The starting design was an antibody Fv modelled against a phosphopantetheine binding protein from Actinomycetes. Its heavy chain laid aromatic side chains along a target helix, while its light chain covered the start of that helix, the acidic loop leading into it and the adjoining surface.

Target sequence: MITLENVKGIMTECLSTRDGPVTIDLDSPIEIDSFTLVWILHLLEERHNIEIAPEQSDFPSLMSVRDLHGYLAENFPDRVSLEG

Starting Fv: VH: DVQLQESGPSLVKPSQTLSLTCSVTGDSSSNSFWSWIRKFPGNRLEYMGYVFGGSITGYNPSLKSRISITRDTSKNQYYLDLNSVTTEDTATYYCANDAQAYWGQGTLVTVSA VL: DIVLTQSPATLSVTPGNSVSLSCRASQSVFSFLHWYQQKSHESPRLLIKAASTLLSGIPSRFSGSGSGTDFTLSINSVETEDFGMYFCQQIISFIPTFGGGTKLEIK

Co-folded model of the target and the binder:
């Protein structure tokens, strides 16, 4: 089950690779380019067995950790923890 | 550093499949985007698509059912297949990597009867 | 579809003068815009990523600015090796797109 902290960890890892070391919070919107999104989706699939095709996703280019976790809870309820 | 080199035919007949190879030296990482871009006569650039991590792909919708990009990590190569070509596909084809920081030299492909 | 409109289409300049090249996006791309140079018979070369980040090995006379929809590539004191095509590219869309280019030529 993927937690809010798992989503934060994935986003932090991908953004740190793009921008150098970063600290993000749960609610501040983050600018996500198409390649960073593909990397995030890859880690969601590899670590949490959540499969989202990048070309068919409707993800906004500006989203928070909580926004992404909420999307996952809505579309993959069997795979998401509602804790925290 | 990474170096890329395109190879394949320079002339393809209409309705055939265009197949190109990108050979990579100095491989950077498995988490790289391996892209194909083409430049038409008249200097218009078109991003064709990519393969990421060995099997994740993204394709330009204008090419969707005609394009395939694949990678063979054992040979340090990745490939472009473009099916059912027309004269409109005449262009210089480039392979590129790591947010297009590394580009091959390009190969001109002419589609002509 | 995000359309990138580059202007002017052609810019003639005497070496030593400074120039600015424009790229306008049909909708916000935030800062996710790259600039490329392509000289005759060469591959495109990435100059600037993310609107303003100059790549290693690119001369400091190149700079980029802007965010949202309006972006500028500036070349301070143009040198003879700078003539060629310049393209902007957005990377916010599922598949990146390029602008139509600006030709920088000797006056």
């Amino acid at each position: 089950m993927i937690t809010l902290e798992n989503v934060k960890g994935i986003m932090t890892e991908c953004l740190s690779t793009r921008d150098g070391p970063v600290t993000i919070d749960l609610d501040s919107p983050i600018e996500i380019d198409s390649f960073t999104l593909v990397w995030i989706l890859h880690l969601l699939e590899e670590r949490h067995n959540i499969e989202i095709a990048p070309e068919q996703s409707d993800f906004p280019s500006l989203m928070s950790v909580r926004d992404l976790h909420g999307y996952l809870a809505e579309n993959f309820p069997d795979r998401v923890s509602l804790e925290g | 550093d990474v170096q890329l080199q395109e190879s394949g035919p320079s002339l393809v007949k209409p309705s055939q499949t265009l197949s190109l190879t990108c050979s990579v030296t100095g491989d950077s990482s498995s988490n790289s985007f391996w892209s194909w871009i083409r430049k038409f006569p008249g200097n218009r650039l078109e991003y064709m698509g990519y393969v990421f991590g060995g099997s994740i792909t993204g394709y330009n919708p204008s090419l969707k059912s005609r394009i395939s990009i694949t990678r063979d990590t054992s040979k340090n190569q990745y490939y472009l297949d473009l099916n059912s070509v027309t004269t409109e596909d005449t262009a210089t084809y480039y392979c590129a990597n790591d947010a297009q920081a590394y580009w091959g030299q390009g190969t001109l492909v002419t589609v002509s009867a | 579809d995000i359309v990138l409109t580059q202007s002017p289409a052609t810019l003639s300049v005497t070496p030593g003068n400074s120039v600015s090249l424009s790229c306008r996006a049909s909708q916000s791309v935030f800062s996710f815009l790259h600039w490329y140079q392509q000289k005759s018979h060469e591959s495109p070369r990435l100059l600037i990523k993310a609107a303003s980040t100059l790549l290693s090995g690119i001369p400091s006379r190149f700079s980029g600015s802007g965010s949202g929809t309006d972006f500028t590539l500036s070349i301070n004191s143009v040198e003879t090796e700078d003539f060629g095509m310049y393209f902007c590219q957005q990377i916010i869309s599922f598949i990146p797109t390029f602008g139509g280019g600006t030709k920088l030529e000797i006056k």

All structures and changes in binding described here were computed, and none was checked by experiment. Binder residues carry H: or L: for the heavy or light chain, and target residues have no prefix. Numbering runs sequentially along each chain and follows no antibody scheme.

On the helix, H:F33, H:Y47 and L:P96 surrounded F35, and H:F33, H:Y50 and H:F52 met V38. H:F52 also covered W39 and H42, flanked by H:N31 and H:I56. L:I91 lay against D33 and F35 and, with L:S93, made backbone hydrogen bonds to S34. L:F32 spanned R18, E31, I32 and D33, L:F30 touched E31 and S61, L:I92 also met S61, and L:F94 rested on P54 and E55.

The first mutant combined H:Y50L with L:S93H, and its predicted binding was greatly reduced. The tyrosine had leaned on V38 and the serine had bonded to S34 through its backbone. The mutant could not be placed reliably on the target, so its contacts were unknown and neither substitution could be singled out.

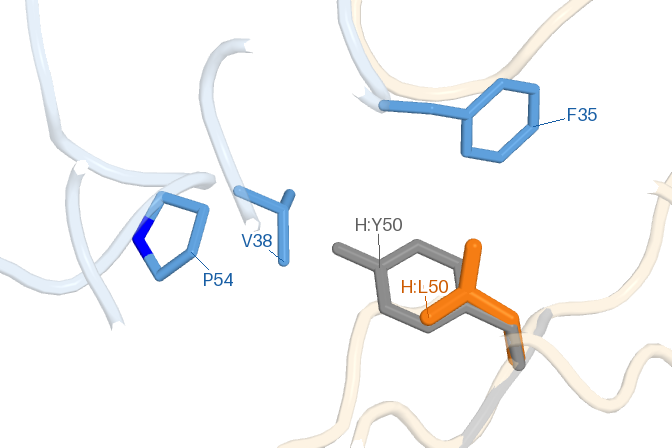
H:Y50L overlaid on the earlier design's pose near F35, V38 and P54, with the old side chain in gray, the new one in orange and target residues in blue. In every panel, a dashed line is a polar contact in that particular model; the discussion ignores those that don't recur across predictions.

With H:N31E and L:F30Y, predicted affinity was essentially unchanged. The glutamate kept the contact with W39 but sat near the like charge of E46. The tyrosine met E31 and S61 as phenylalanine had, its hydroxyl adding no new bond, and L:F32 lost touch with R18. The starting design remained the current lead.

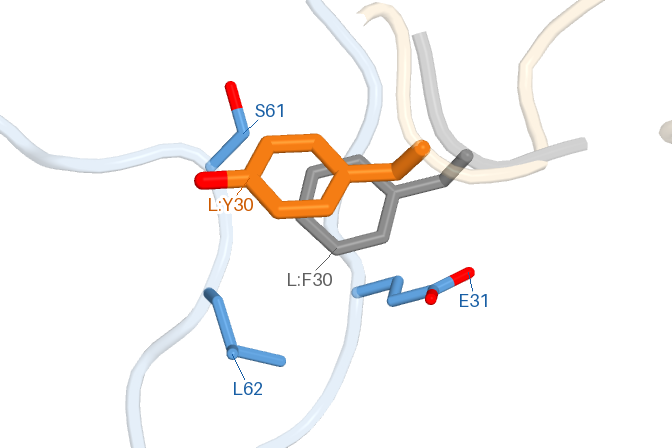
L:F30Y beside target residues E31, S61 and L62.

Pairing H:Y50W with L:S31H also left predicted binding about the same. The larger indole reached F35 as well as V38, while histidine, like serine, only grazed E31. L:I91 lost its contact with F35, and the backbone hydrogen bonds to S34 passed from it to L:I92 and L:F94, suggesting a rearrangement without net gain.

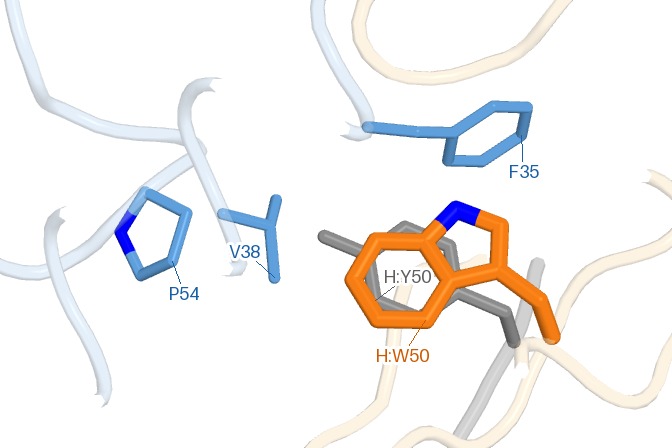
H:Y50W with target residues F35, V38 and P54.

H:Q100T and L:F30G together had no appreciable effect on predicted affinity. Threonine gave up a marginal contact with F35. Glycine lost S61 and most of the contact with E31, and L:F32 left R18, but L:S31 gained a hydrogen bond to E31 that may have compensated. An aromatic ring at L:30 appeared dispensable.

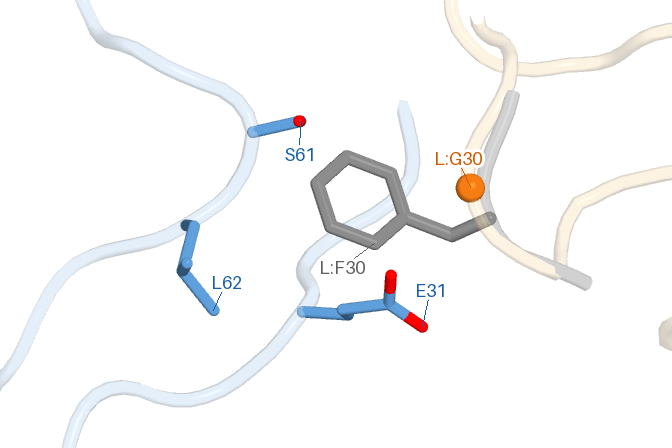
L:F30G near target residues E31, S61 and L62.

The combination of H:F33D and H:I56V was predicted to destabilize the complex severely. No dependable binding geometry emerged. H:F33 had covered F35 and V38, and a carboxylate against those nonpolar side chains would probably be costly, although shortening H:I56 beside H42 may also have contributed.

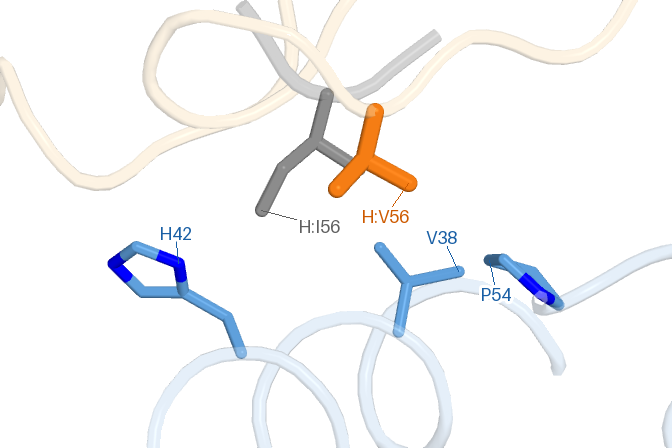
H:I56V with target residues V38, H42 and P54.

For H:T57S with L:F94G, predicted binding was about level with that of the starting design. Neither residue at H:57 engaged the target consistently. Glycine removed the ring from P54 and E55 but made a backbone hydrogen bond to S34, possibly an even trade, and L:F32 no longer touched I32.

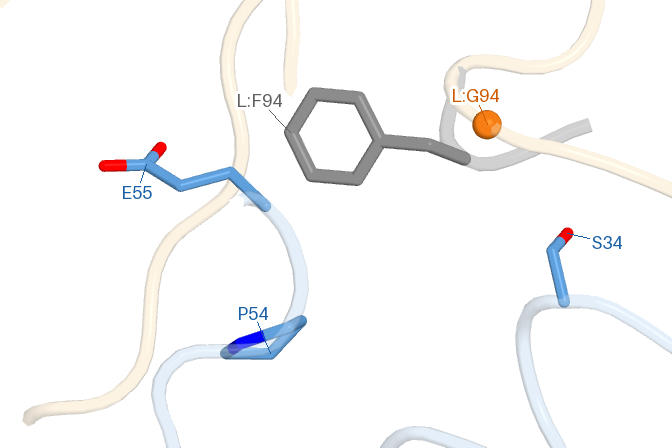
L:F94G among target residues S34, P54 and E55.

When L:F30L and L:F32L were introduced, predicted affinity increased greatly. L:L30 preserved the contacts with E31 and S61, whereas L:L32 kept E31 and D33 but withdrew from R18 and I32. Around them, L:S31 formed backbone and side-chain hydrogen bonds to E31, and the framework residue L:K49 bonded to the backbone of R18. The smaller leucines plausibly let these polar groups approach while maintaining nonpolar cover, though their separate contributions were not resolved. This mutant became the current lead, and both substitutions were carried forward.

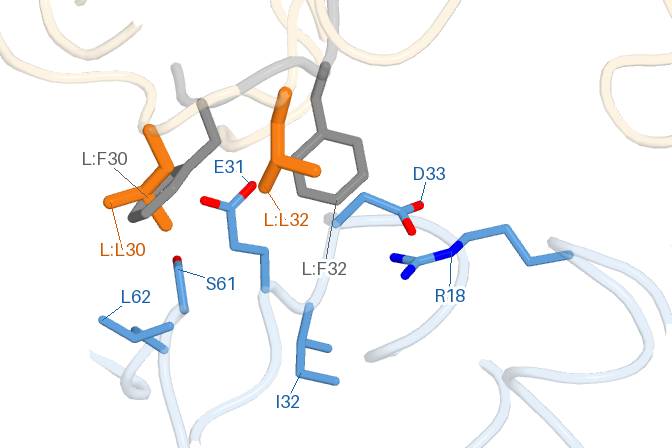
L:F32L and L:F30L with target residues R18, E31, I32, D33, S61 and L62.

On this background, L:S31A with L:F94W lowered predicted affinity. Alanine kept the backbone hydrogen bond to E31 but lacked the hydroxyl for the side-chain bond, and tryptophan reached only the existing partners P54 and E55. A new salt bridge between L:K49 and D19 was evidently too little to offset the missing hydroxyl, the added bulk or both.

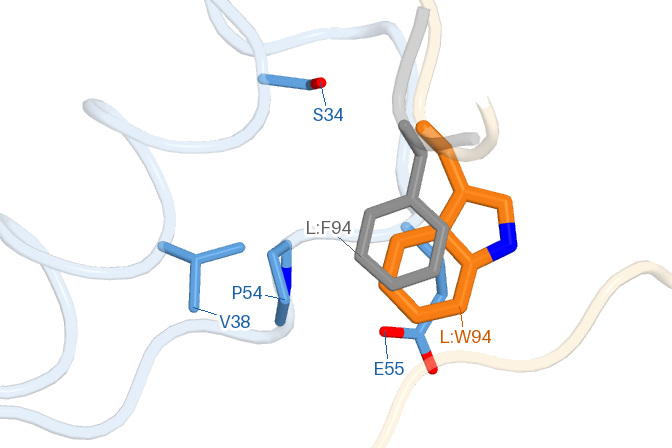
L:F94W near target residues S34, V38, P54 and E55.

The mutant carrying H:F52Y and L:L32M had much lower predicted affinity than the current lead. Tyrosine still covered V38, W39 and H42, and methionine added I32 to the contacts with E31 and D33. These modest differences did not explain so large a loss.

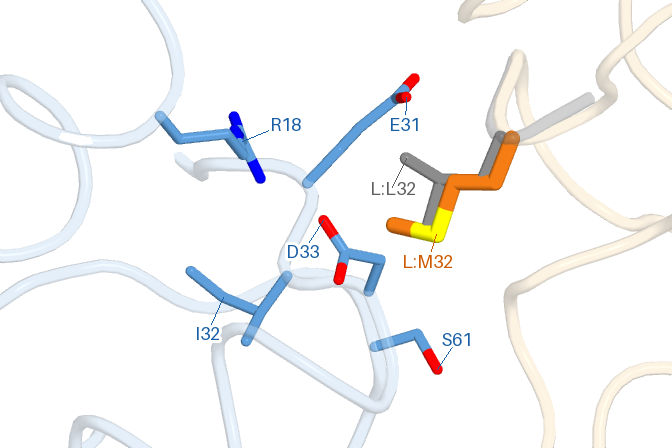
L:L32M with target residues R18, E31, I32, D33 and S61.

H:D98N, together with the reversion L:L32F, was expected to hurt binding. H:98 had no stable target contact in either form. The restored ring touched I32 again and H:Y50 gained contact with V38, but the L:S31 backbone bond to E31 and the L:K49 bond to R18 disappeared. This fitted the idea that a ring at L:32 hindered its polar neighbours, without excluding an indirect effect of H:D98N.

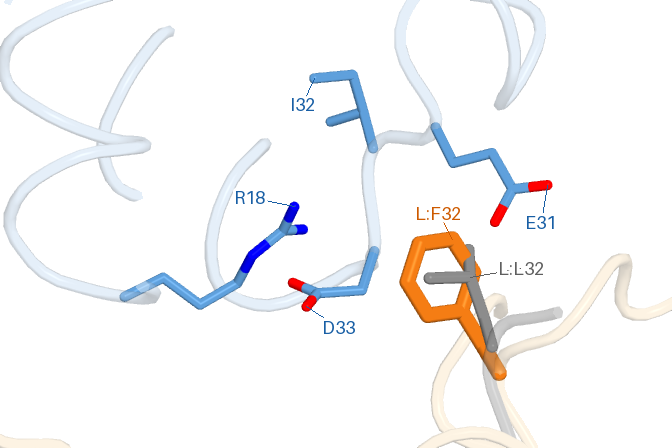
L:L32F beside target residues R18, E31, I32 and D33.

Combining L:L30G with L:L32F likewise reduced predicted binding. Glycine lost S61 and scarcely reached E31, phenylalanine regained I32, and the bond from L:K49 to R18 was again absent. Because both reversion mutants shared that loss, the phenylalanine was a likely contributor.

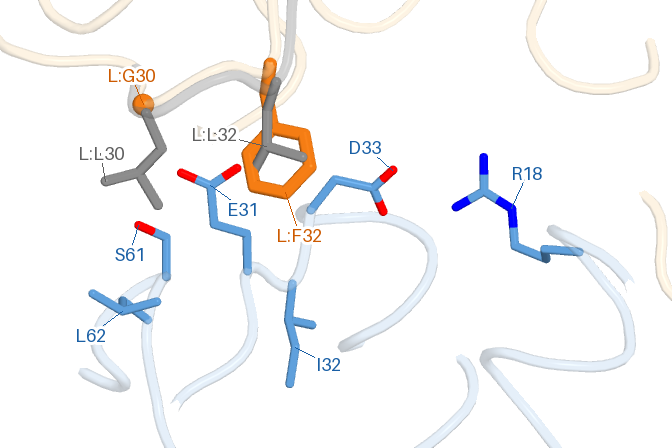
L:L32F and L:L30G with target residues R18, E31, I32, D33, S61 and L62.

After H:S30L and H:F52I, predicted affinity decreased. H:30 made no lasting contact before or after. Isoleucine held V38 and W39 but not H42, and a gained contact between H:Y50 and V38 did not make up the difference. The flat phenyl ring probably spanned this stretch of helix better than a short, branched side chain.

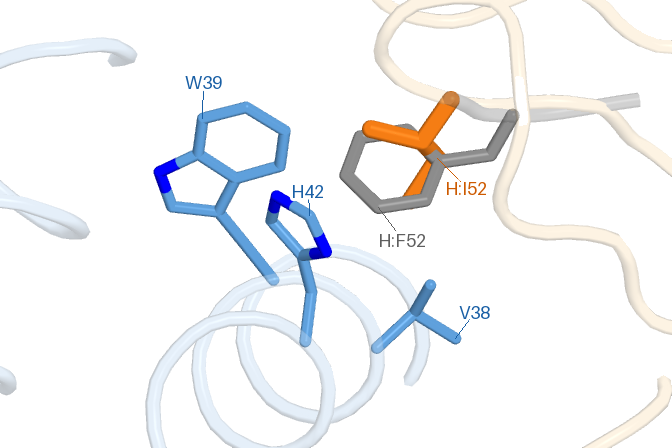
H:F52I against target residues V38, W39 and H42.

H:S32P with L:L32H was predicted to destabilize the complex strongly. Proline gained a contact with W39, histidine added I32 and H:Y50 met V38, yet the L:S31 backbone bond to E31 and the L:K49 bond to R18 were lost. Histidine thus resembled phenylalanine at this position, and proline may also have strained its heavy-chain loop.

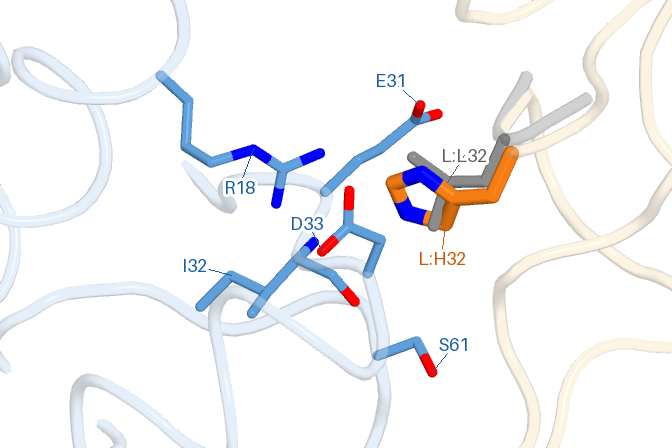
L:L32H near target residues R18, E31, I32, D33 and S61.

The next mutant, H:D98G with L:L32K, showed reduced predicted binding. Lysine lay against E31 and D33 without forming a salt bridge to either, so its opposite charge brought no evident benefit. H:Y50 picked up V38, but L:K49 lost its bond to R18. H:G98 had no consistent target contact, and any effect it had was presumably indirect.

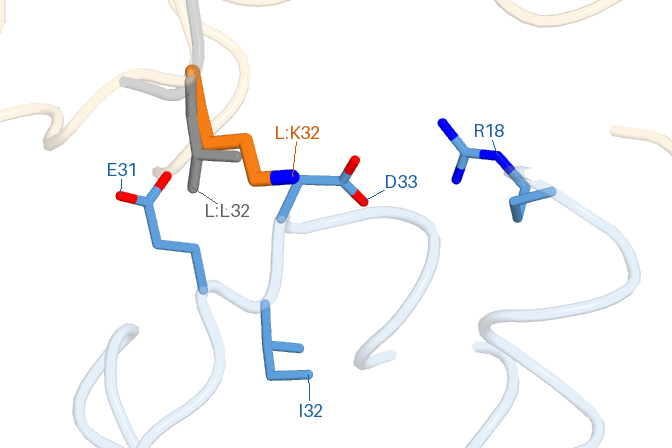
L:L32K with target residues R18, E31, I32 and D33.

Introducing H:F52R and L:I92T caused a steep decrease in predicted affinity. The mutant had no trustworthy placement, so only the former contacts offered a guide. Arginine put a flexible, charged group where a ring had covered V38, W39 and H42, and threonine shortened the side chain beside S61. Either could have been responsible.

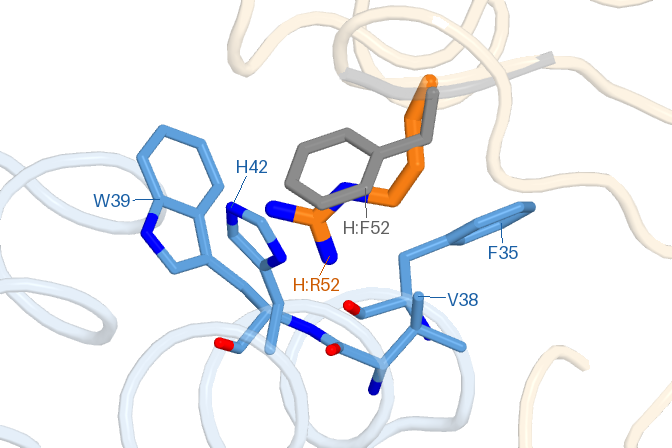
H:F52R overlaid on the earlier design's pose near F35, V38, W39 and H42.

With H:A99N and L:I91T, predicted binding improved. Alanine had made no persistent contact, whereas the longer, polar asparagine hydrogen-bonded to R18. Threonine, branched like isoleucine but smaller, retained D33 and the backbone bonds to S34, and it touched F35, which L:I91 no longer did in the current lead. Either change could have supplied the gain. Both were kept, and this mutant became the current lead.

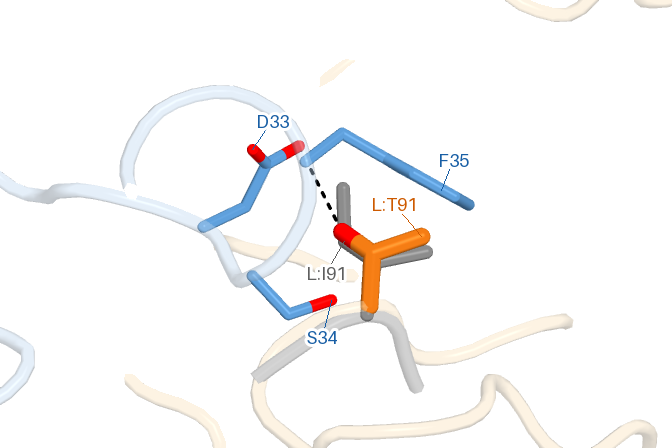
L:I91T beside target residues D33, S34 and F35.

H:N31Y, paired with the reversion H:N99A, left predicted affinity roughly unchanged. Tyrosine extended from W39 to H42 and L43 and hydrogen-bonded to E46, and H:F52 regained V38. Alanine, however, gave up the hydrogen bond to R18. The gains and the loss may have cancelled, or both may have been small, and neither substitution was retained.

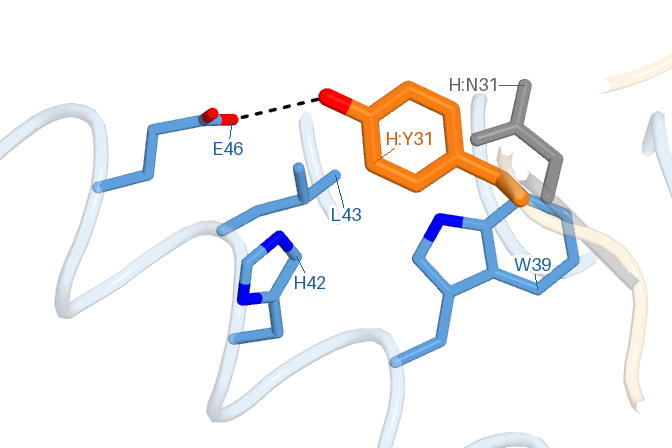
H:N31Y with target residues W39, H42, L43 and E46.

The best design overall therefore carried H:A99N, L:F30L, L:F32L and L:I91T. Its predicted affinity was much higher than that of the starting design, and its interface was modelled with moderate confidence.

Final Fv: VH: DVQLQESGPSLVKPSQTLSLTCSVTGDSSSNSFWSWIRKFPGNRLEYMGYVFGGSITGYNPSLKSRISITRDTSKNQYYLDLNSVTTEDTATYYCANDNQAYWGQGTLVTVSA VL: DIVLTQSPATLSVTPGNSVSLSCRASQSVLSLLHWYQQKSHESPRLLIKAASTLLSGIPSRFSGSGSGTDFTLSINSVETEDFGMYFCQQTISFIPTFGGGTKLEIK

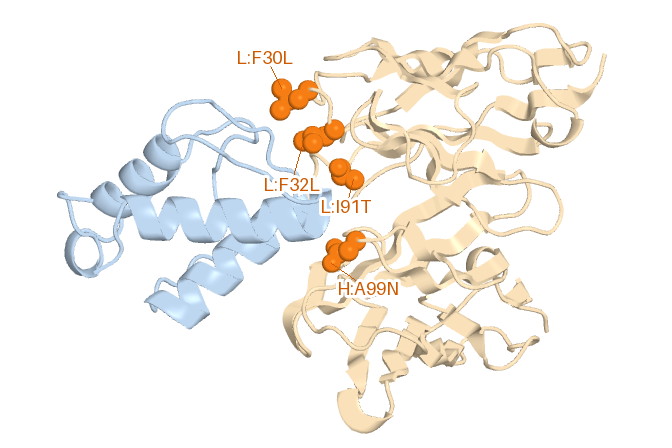
The whole final complex, with the target in pale blue, the binder in pale orange and side chains that differ from the start as orange spheres.

Taken together, the predictions favored nonpolar, largely aromatic cover for the helix bearing F35, V38, W39 and H42, supplied by H:F33, H:Y47, H:Y50, H:F52, H:I56 and L:P96. At the acidic loop they favored leucines at L:30 and L:32, with serine at L:31 to bond to E31. Polar contacts completed the site: the backbones of L:T91 and L:S93 held S34, H:N99 reached R18, and L:K49 engaged the R18 backbone and D19. There appeared to be latitude at H:31 and L:30, and for tryptophan at H:50 or glycine at L:94.

Because substitutions came in pairs, the features to avoid were inferred. The predictions disfavored mutants that put charge at H:33 or H:52, replaced H:F52 even with tyrosine, or removed the ring at H:50 or the hydroxyl at L:31. Every mutant that exchanged L:L32 for a ring or a longer side chain also had lower predicted affinity, pointing to a compact, nonpolar residue there that leaves the surrounding hydrogen bonds intact.